Scientist: The target is a nuclear transport factor 2 family protein from Streptomyces, with this sequence: MNDLLDLRRLVETYALAVDRKDRDLLGEVFTPDARLVVHRADGTVGRERTSAQERAQILDELAAFRHTFHLVGNHLADVDGSTATGVVYCLAHHYDADPRGSVDLVIPVRYEDDYVRTADGWRIAARTVHLLWHERRTYPAAGT

The starting antibody Fv is: VH: EVQLLESGGGLVQPGGSLRLSCAASGFYFSSYYMNWVRQAPGKGLEWVSSISQRSNLIYYADSVKGRFTISRDNSKNTLYLQMNSLRAEDTAVYYCAGYEPLFEIIVWGQGTTVTVSS VL: DIQMTQSPSSLSASVGDRVTITCRSSQRVGRDLNWYQQKPGKAPKLLIFVAKKLQSGVPSRFRGSGSETDFTLTISGLQPEDSATYYCQQTYSRRWTFGGGTKVEIK

A model of the two together, with the target as the first chain:
């Protein structure tokens, strides 16, 4: 019954799906033709995904890292009947390691979302991903 | 300074083998999908192979499948192409190219020449 | 594999002309399309990525447009140094494919 709480659960489910590389769960958070587009900090409109198959490419890209960690923070949502909009802050970590050491690529992200209520609950109908900046944290190999 | 530098090209007889290397510097090599692209004399660009960041997804063009092996060593920031059973049609300049999918960055090397002739 | 059909295969134009090169993919590739310039004996130089974004250091006379399956590279005010072969390339798939190239010559 609480739409704001349901929308919060929806955006957290996206984070779980991408960190688990769970294709089926990722598909459940979007409408079938939902648009997902990446905007870089310099305003470049980047890759656009408009099908479940295209959005699942994100999982392949993230699987290149040993771990990813999408921490959902602020979520401001406005509900208007069967539609809603939202702004989500996410801190995304992308960790990898090799014998020389490890790297953690940290990206503060802002999502701008459109949501629709379906018979099966709320779904993301459009998501704009703003990559705000990034930091690479590098660590030497243990024992050096 | 972002660089990819290929090496290992040369003259080889048909049926022979060569190993190409591509040394990366100035960027986080391990976050890049790596590719080999070749260009025969007077011809267009032809993709040869790709390898994911952790080497868990590897693809080959049909023309080289079974004869070429792509690999990478992230601790050495190096991409490799082992070319076996070489044929005259493998004669080309071979380019190393990297693609970083999160920021959509592409980098190219300078190329190394492979000549397969008797 | 995704076929990239590029046209024309060659063209000849004068300094100052507007030149248009087209690239069509056999299936949708969204915005995942690059344009390259290549001069003899040199590696390909990235001009445009994600269909429309100009690479840093590339003159503003180059413009990319299109999406999905139909893409265009436009050179407005052709310069002598623009004599080169131009290639499109899709990055939608891990199995990259390139157009056949367009050789641009200055009259």
């Amino acid at each position: 019954m609480n739409d704001l709480l349901d929308l919060r659960r929806l955006v957290e489910t996206y984070a779980l799906a991408v960190d688990r590389k769970d294709r089926d769960l990722l598909g459940e958070v979007f409408t079938p033709d939902a648009r997902l587009v990446v905007h870089r900090a310099d305003g470049t409109v980047g890759r656009e995904r408009t099908s479940a198959q295209e959005r699942a490419q994100i999982l392949d890209e993230l699987a290149a890292f040993r771990h990813t960690f999408h921490l959902v923070g602020n979520h401001l949502a406005d509900v208007d009947g069967s539609t809603a909009t939202g702004v989500v802050y996410c801190l995304a970590h992308h960790y990898d390691a090799d014998p020389r050491g490890s790297v953690d690529l940290v990206i503060p992200v802002r999502y701008e979302d459109d949501y629709v209520r379906t018979a099966d609950g709320w779904r993301i109908a459009a998501r704009t991903v703003h990559l705000l900046w990034h930091e690479r944290r590098t660590y030497p190999a243990a024992g050096t | 300074e972002v660089q990819l530098l290929e090496s290992g090209g040369g003259l080889v007889q048909p049926g022979g083998s060569l190993r190409l290397s591509c040394a990366a510097s100035g960027f986080y090599f391990s976050s890049y999908y790596m590719n080999w692209v070749r260009q025969a004399p007077g011809k267009g660009l032809e993709w040869v192979s790709s390898i994911s960041q952790r080497s868990n997804l590897i693809y080959y063009a049909d023309s080289v499948k079974g004869r070429f092996t792509i690999s990478r060593d992230n601790s050495k920031n190096t991409l490799y192409l082992q070319m076996n059973s070489l044929r005259a049609e493998d004669t080309a300049v071979y380019y190393c190219a990297g693609y970083e999918p999160l920021f959509e960055i592409i980098v190219w090397g300078q190329g190394t020449t492979v000549t397969v002739s008797s | 594999d995704i076929q990239m059909t590029q046209s024309p295969s060659s063209l000849s134009a004068s300094v100052g002309d507007r030149v248009t090169i087209t690239c069509r993919s056999s299936q949708r590739v969204g915005r995942d399309l690059n344009w390259y310039q290549q001069k003899p004996g040199k590696a390909p130089k990235l001009l445009i990525f994600v269909a429309k974004k100009l690479q840093s250091g590339v003159p503003s006379r180059f413009r990319g447009s299109g999406s999905e399956t139909d893409f265009t590279l436009t050179i407005s005010g052709l310069q002598p140094e623009d004599s080169a072969t131009y290639y499109c390339q899709q990055t939608y798939s891990r199995r990259w494919t390139f157009g056949g190239g367009t050789k641009v010559e200055i009259k």

Colleague: Every structure we discuss, and every gain, loss or lack of change in binding, is a computational estimate rather than a measurement.

Scientist: I'll number sequentially along each chain, marking the antibody's heavy and light chains H: and L: and leaving target residues unprefixed. What does L:R31H do?

Colleague: L:R31, in CDR-L1, hydrogen-bonds to the backbone of V45 and G46 and lies against V45 and E48. The mutation is predicted to diminish binding. Histidine touches T44 and V45 and still bonds to the V45 backbone, but the antibody shifts. L:D32 gains a salt bridge with R40, while H:F103 loses R40 and L131, and H:P101 leaves E61. The shorter side chain may hold this target loop at the expense of CDR-H3.

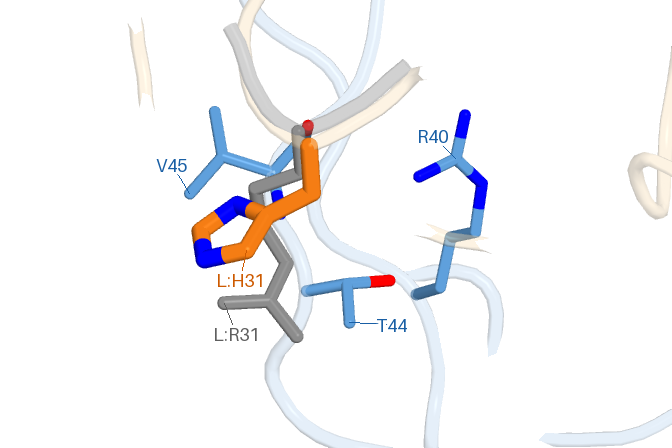
L:R31H with target R40, T44 and V45, the old binder laid onto the new pose; close-ups show the old side chain in gray, the new one in orange and target residues in blue. Dashes in these pictures mark polar contacts in a single prediction; the text counts only contacts that most of the models share.

Scientist: What about H:Y28R, in CDR-H1?

Colleague: The tyrosine rests against V103 and R136. Arginine is predicted to diminish binding sharply, and no reliable arrangement of the complex emerges. An aromatic ring can lie against both a valine and an arginine, so the likely cost is losing that surface while bringing positive charge near R136.

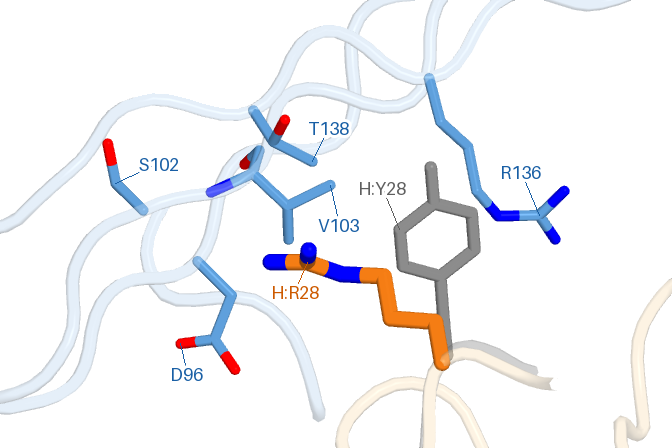
H:Y28R with target D96, V103 and R136, the variant laid onto the earlier design's pose.

Scientist: How does L:Y92N fare?

Colleague: L:Y92, in CDR-L3, leans on the helix residue E54 and hydrogen-bonds to it. This candidate is also predicted to diminish binding greatly, leaving the pose uncertain. Asparagine can donate a hydrogen bond, but it probably lacks the reach and broad face of tyrosine.

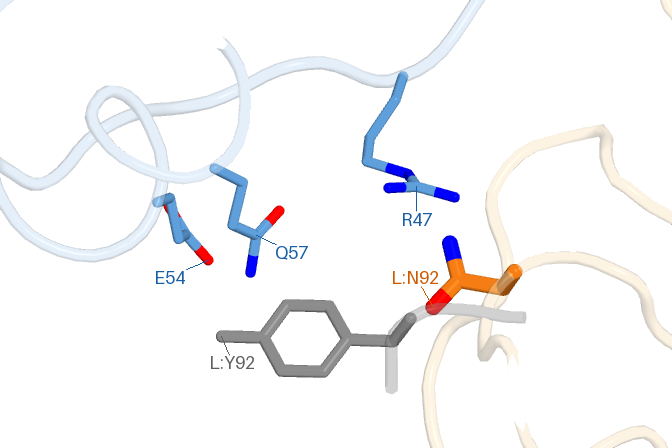
L:Y92N with target R47, E54 and Q57.

Scientist: Next is L:K53H, in CDR-L2.

Colleague: The lysine touches T44 and hydrogen-bonds to it. Histidine there is predicted to diminish binding. It contacts T44 and V45 and bonds to the V45 backbone, and H:E104 gains a salt bridge with R47. However, L:R31 loses its hold on V45, so the ring may be displacing a neighbour instead of adding to the interface.

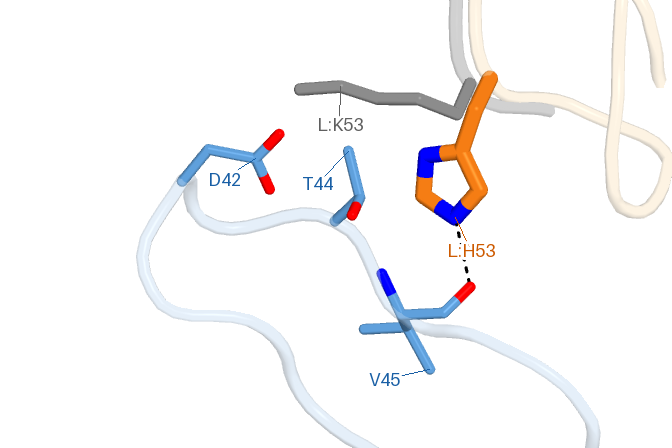
L:K53H with target D42, T44 and V45.

Scientist: Suppose H:Y28M, L:F49K and L:Y92F come together.

Colleague: H:Y28 covers V103 and R136, the framework residue L:F49 grazes R40 and T44, and L:Y92 bonds to E54. The combination is predicted to diminish binding severely, with no dependable model of the complex. Methionine gives up a ring, lysine puts positive charge near R40, and phenylalanine lacks the hydroxyl for E54. Any of these could contribute.

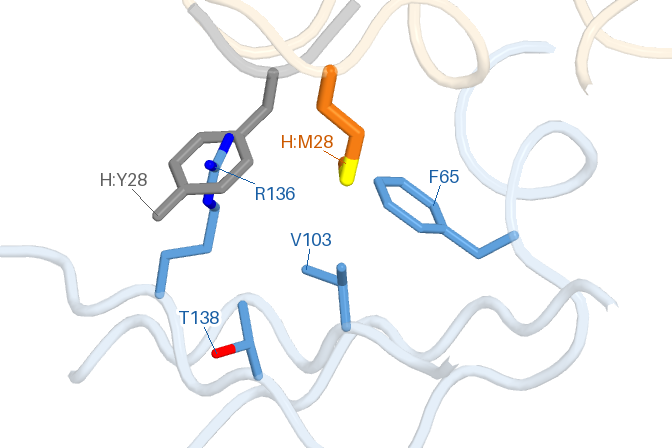
H:Y28M with target F65, V103 and R136.

Scientist: And H:E104R with L:D32Q and L:Y92S?

Colleague: H:E104, in CDR-H3, lies along G46 and R47 and bonds to the R47 backbone. L:D32, in CDR-L1, forms salt bridges with R47 and R49, and L:Y92 holds E54. Together the mutations are predicted to diminish binding drastically, and the antibody has no clear placement. Removing acids and adding an arginine beside an arginine-rich loop looks unfavorable, but the tyrosine goes too, so the blame can't be divided.

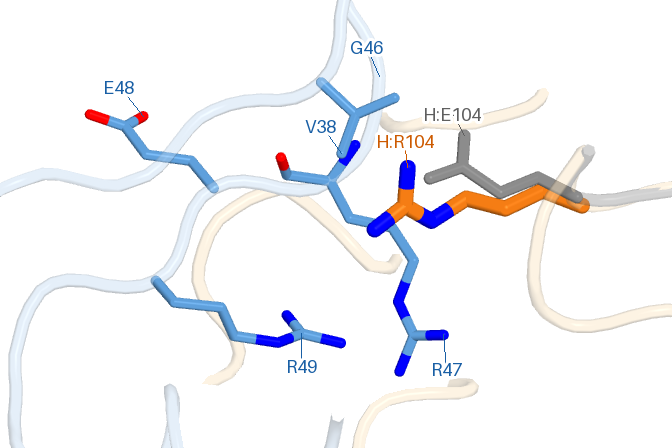
H:E104R with target G46, R47, E48 and R49, the variant laid onto the earlier design's pose.

Scientist: What happens with H:S31K?

Colleague: This CDR-H1 serine only brushes R136. Lysine is predicted to diminish binding by a wide margin, and no trustworthy pose results. Since the serine makes so little contact, the trouble is probably what arrives: a long, positive side chain next to a positive target residue.

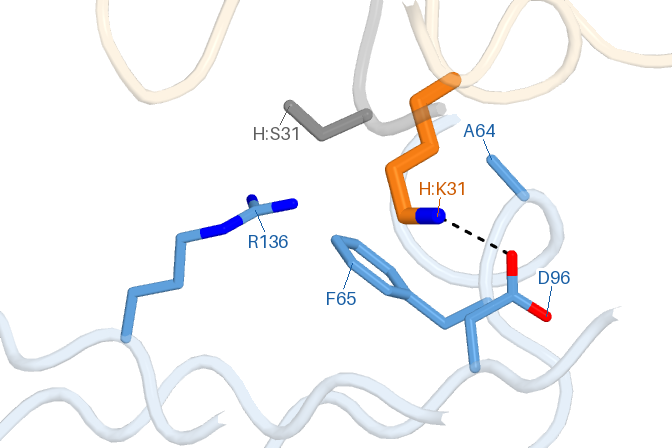
H:S31K with target A64, F65, D96 and R136.

Scientist: What does L:D32E do on its own?

Colleague: The aspartate sits against R47 and pairs with both R47 and R49. Although the charge is unchanged, glutamate is predicted to diminish binding. It keeps R47, and H:P101 gains a backbone hydrogen bond to that residue, but the R49 bridge disappears. L:R31 also loses its bonds to the V45 and G46 backbone. The extra methylene seems to disturb the fit along this loop.

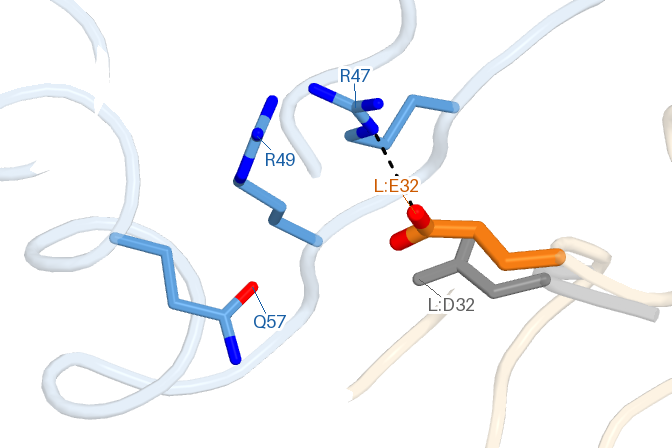
L:D32E with target R47, R49 and Q57.

Scientist: Now take L:R31Y.

Colleague: The working design still has the arginine that bonds to the V45 and G46 backbone and touches E48. Tyrosine is predicted to diminish binding heavily, and the pose becomes unreliable. With the histidine result, this suggests that a ring is a poor substitute for a long, flexible, positive hydrogen-bond donor here.

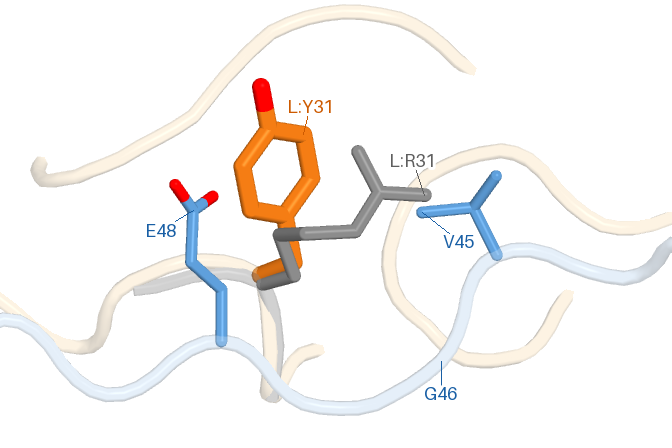
L:R31Y with target V45, G46 and E48, the variant laid onto the earlier design's pose.

Scientist: How about H:E104K?

Colleague: The glutamate runs along G46 and R47, bonding to the R47 backbone. Reversing its charge is predicted to diminish binding steeply, with no convincing complex. This time the position changes alone. Lysine can't accept a hydrogen bond as a carboxylate does, and R40 and R47 probably repel it.

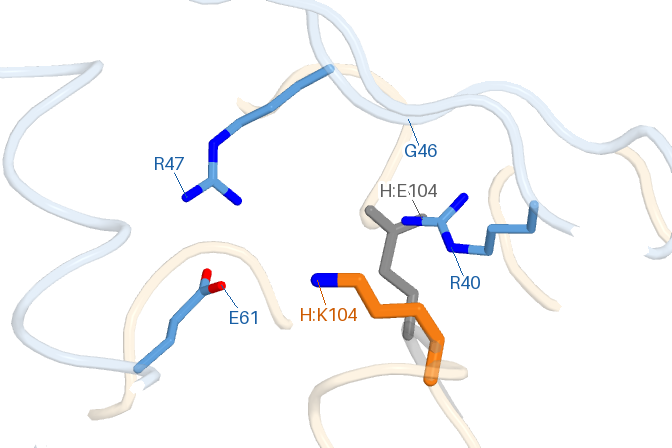
H:E104K with target R40, G46, R47 and E61.

Scientist: What comes of combining H:S30A, L:V50Y and L:Y92L?

Colleague: H:S30, in CDR-H1, skims D96. L:V50, in CDR-L2, sits against G46, and L:Y92 engages E54. This set is predicted to diminish binding greatly, leaving the binding mode unresolved. Tyrosine may be too large where valine meets the loop so closely, and leucine can't hydrogen-bond to E54, but neither effect is isolated from the other or from the alanine.

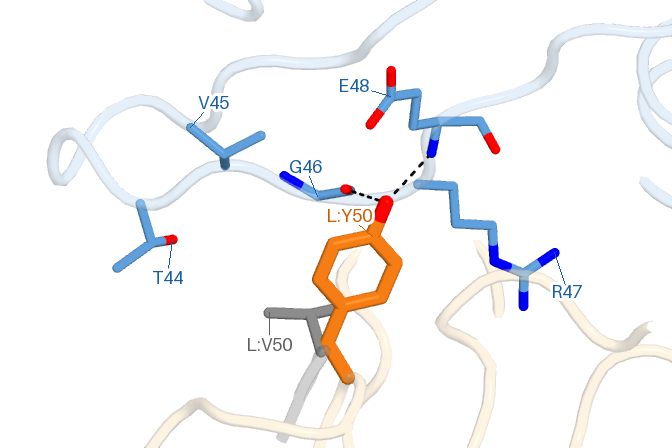
L:V50Y with target T44, V45, G46, R47 and E48.

Scientist: And H:S31E?

Colleague: This is again the serine at the fringe of R136. Glutamate is predicted to boost binding, and the candidate becomes the working design. The new side chain forms a salt bridge with R136 and rests against F65. Lysine and glutamate are both long, so their opposite outcomes point to charge as the likely deciding factor.

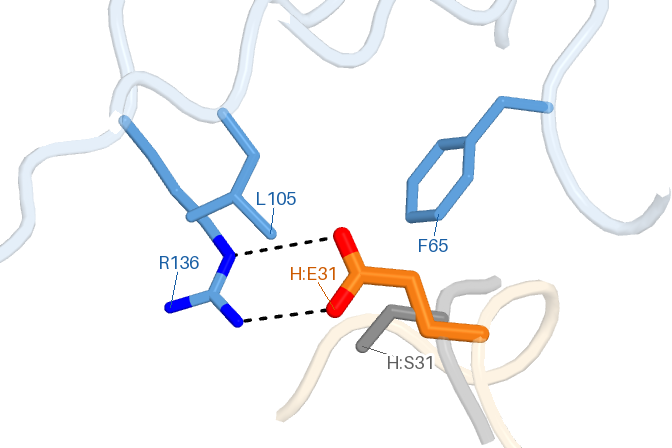
H:S31E with target F65, L105 and R136.

Scientist: From there, what about H:E31V, L:D32W and L:K53Q?

Colleague: In this working design, H:E31 meets F65 and R136, L:D32 pairs with R47, and L:K53 bonds to T44 and forms a salt bridge with D42. The trio is predicted to diminish binding sharply, and no credible pose remains. Each mutation removes a charged partner, and tryptophan adds bulk where even glutamate seemed to fit poorly. Their separate effects are unknown.

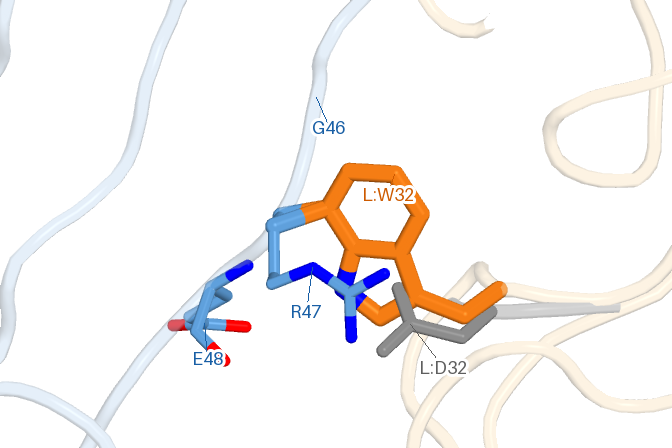
L:D32W with target G46, R47 and E48.

Scientist: What if the only mutation is L:K53N?

Colleague: It replaces that same lysine, which touches T44 and pairs with D42. Asparagine is predicted to boost binding, so it joins H:E31 in the working design. It gives up D42 but stays against T44 and bonds to the V45 backbone. L:F49 now settles against T44, and H:E104 gains a salt bridge with R40. Histidine also bonded to V45, so that bond alone can't explain the gain. The smaller amide may suit its neighbours better, although histidine was tried before H:E31 was present.

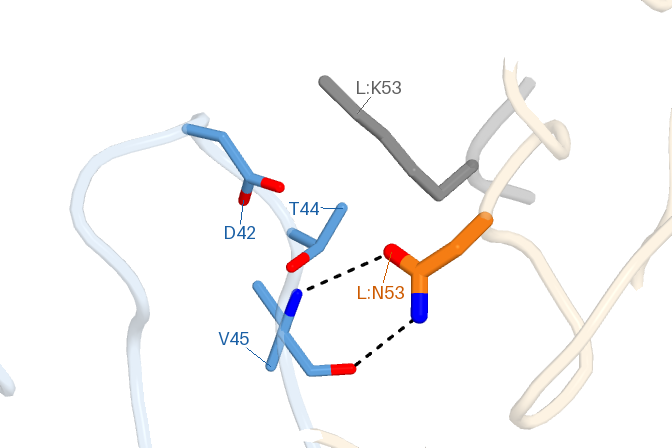
L:K53N with target D42, T44 and V45.

Scientist: How does L:F49A compare?

Colleague: That framework phenylalanine now lies against T44. Alanine is predicted to leave binding essentially unchanged, and the working design keeps phenylalanine. The alanine has no persistent contact with the target, which suggests that the ring's contact with T44 contributes little.

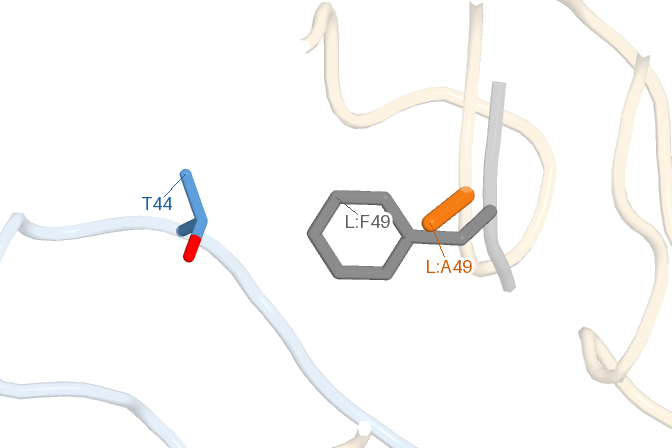
L:F49A with target T44.

Scientist: What about H:R54K, L:G30N and L:R94S together?

Colleague: H:R54, in CDR-H2, touches A64 and pairs with D96, but sits near the similarly charged R66. L:G30, in CDR-L1, makes no lasting contact, and L:R94, in CDR-L3, forms a salt bridge with D60. The combination is predicted to boost binding, and all three are carried forward. Lysine keeps A64 and D96 without the close approach to R66. Asparagine hydrogen-bonds to E54 and the E48 backbone, while serine lets go of D60. H:Q53 also gains a bond to the E61 backbone. Less repulsion and new hydrogen bonds could explain the gain, but no single mutation can be credited.

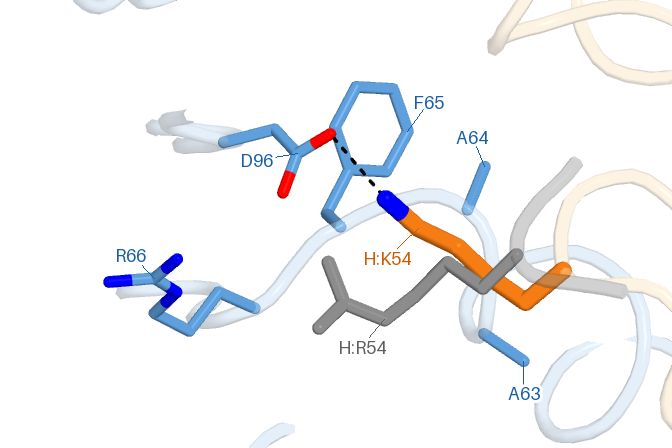
H:R54K with target A64, R66 and D96.

Scientist: Which design is best overall?

Colleague: That last candidate, carrying H:S31E, H:R54K, L:G30N, L:K53N and L:R94S. It is predicted to bind far better than the start, and its interface is modelled with confidence. Its sequence is: VH: EVQLLESGGGLVQPGGSLRLSCAASGFYFSEYYMNWVRQAPGKGLEWVSSISQKSNLIYYADSVKGRFTISRDNSKNTLYLQMNSLRAEDTAVYYCAGYEPLFEIIVWGQGTTVTVSS VL: DIQMTQSPSSLSASVGDRVTITCRSSQRVNRDLNWYQQKPGKAPKLLIFVAKNLQSGVPSRFRGSGSETDFTLTISGLQPEDSATYYCQQTYSSRWTFGGGTKVEIK

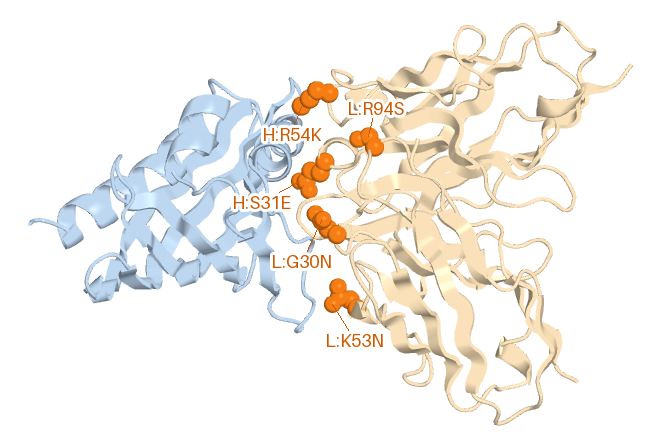
The final complex, with the target in pale blue, the binder in pale orange and side chains that differ from the start as orange spheres.

Scientist: So what does this target want from a binder?

Colleague: The predictions favor acids facing its arginines: H:E31 at R136, H:E104 at R40 and R47, and the short L:D32 beside R47. They favor tyrosine at H:Y28, against V103 and R136, and at L:Y92, bonded to E54. Along the loop from T44 to E48, they prefer the compact amide of L:N53 and the long L:R31, which ends up paired with E48, though close to R35. L:F49 appears dispensable.

H:K54 at D96 and L:N30 at E48 and E54 are supported only as part of a group. H:L102 and H:F103 provide nonpolar contact with I107, L131 and H134, but were never varied.

The predictions argue against positive charge in place of H:Y28, H:E31 or H:E104, rings in place of L:R31, histidine in place of L:N53, lengthening L:D32, and giving up L:Y92.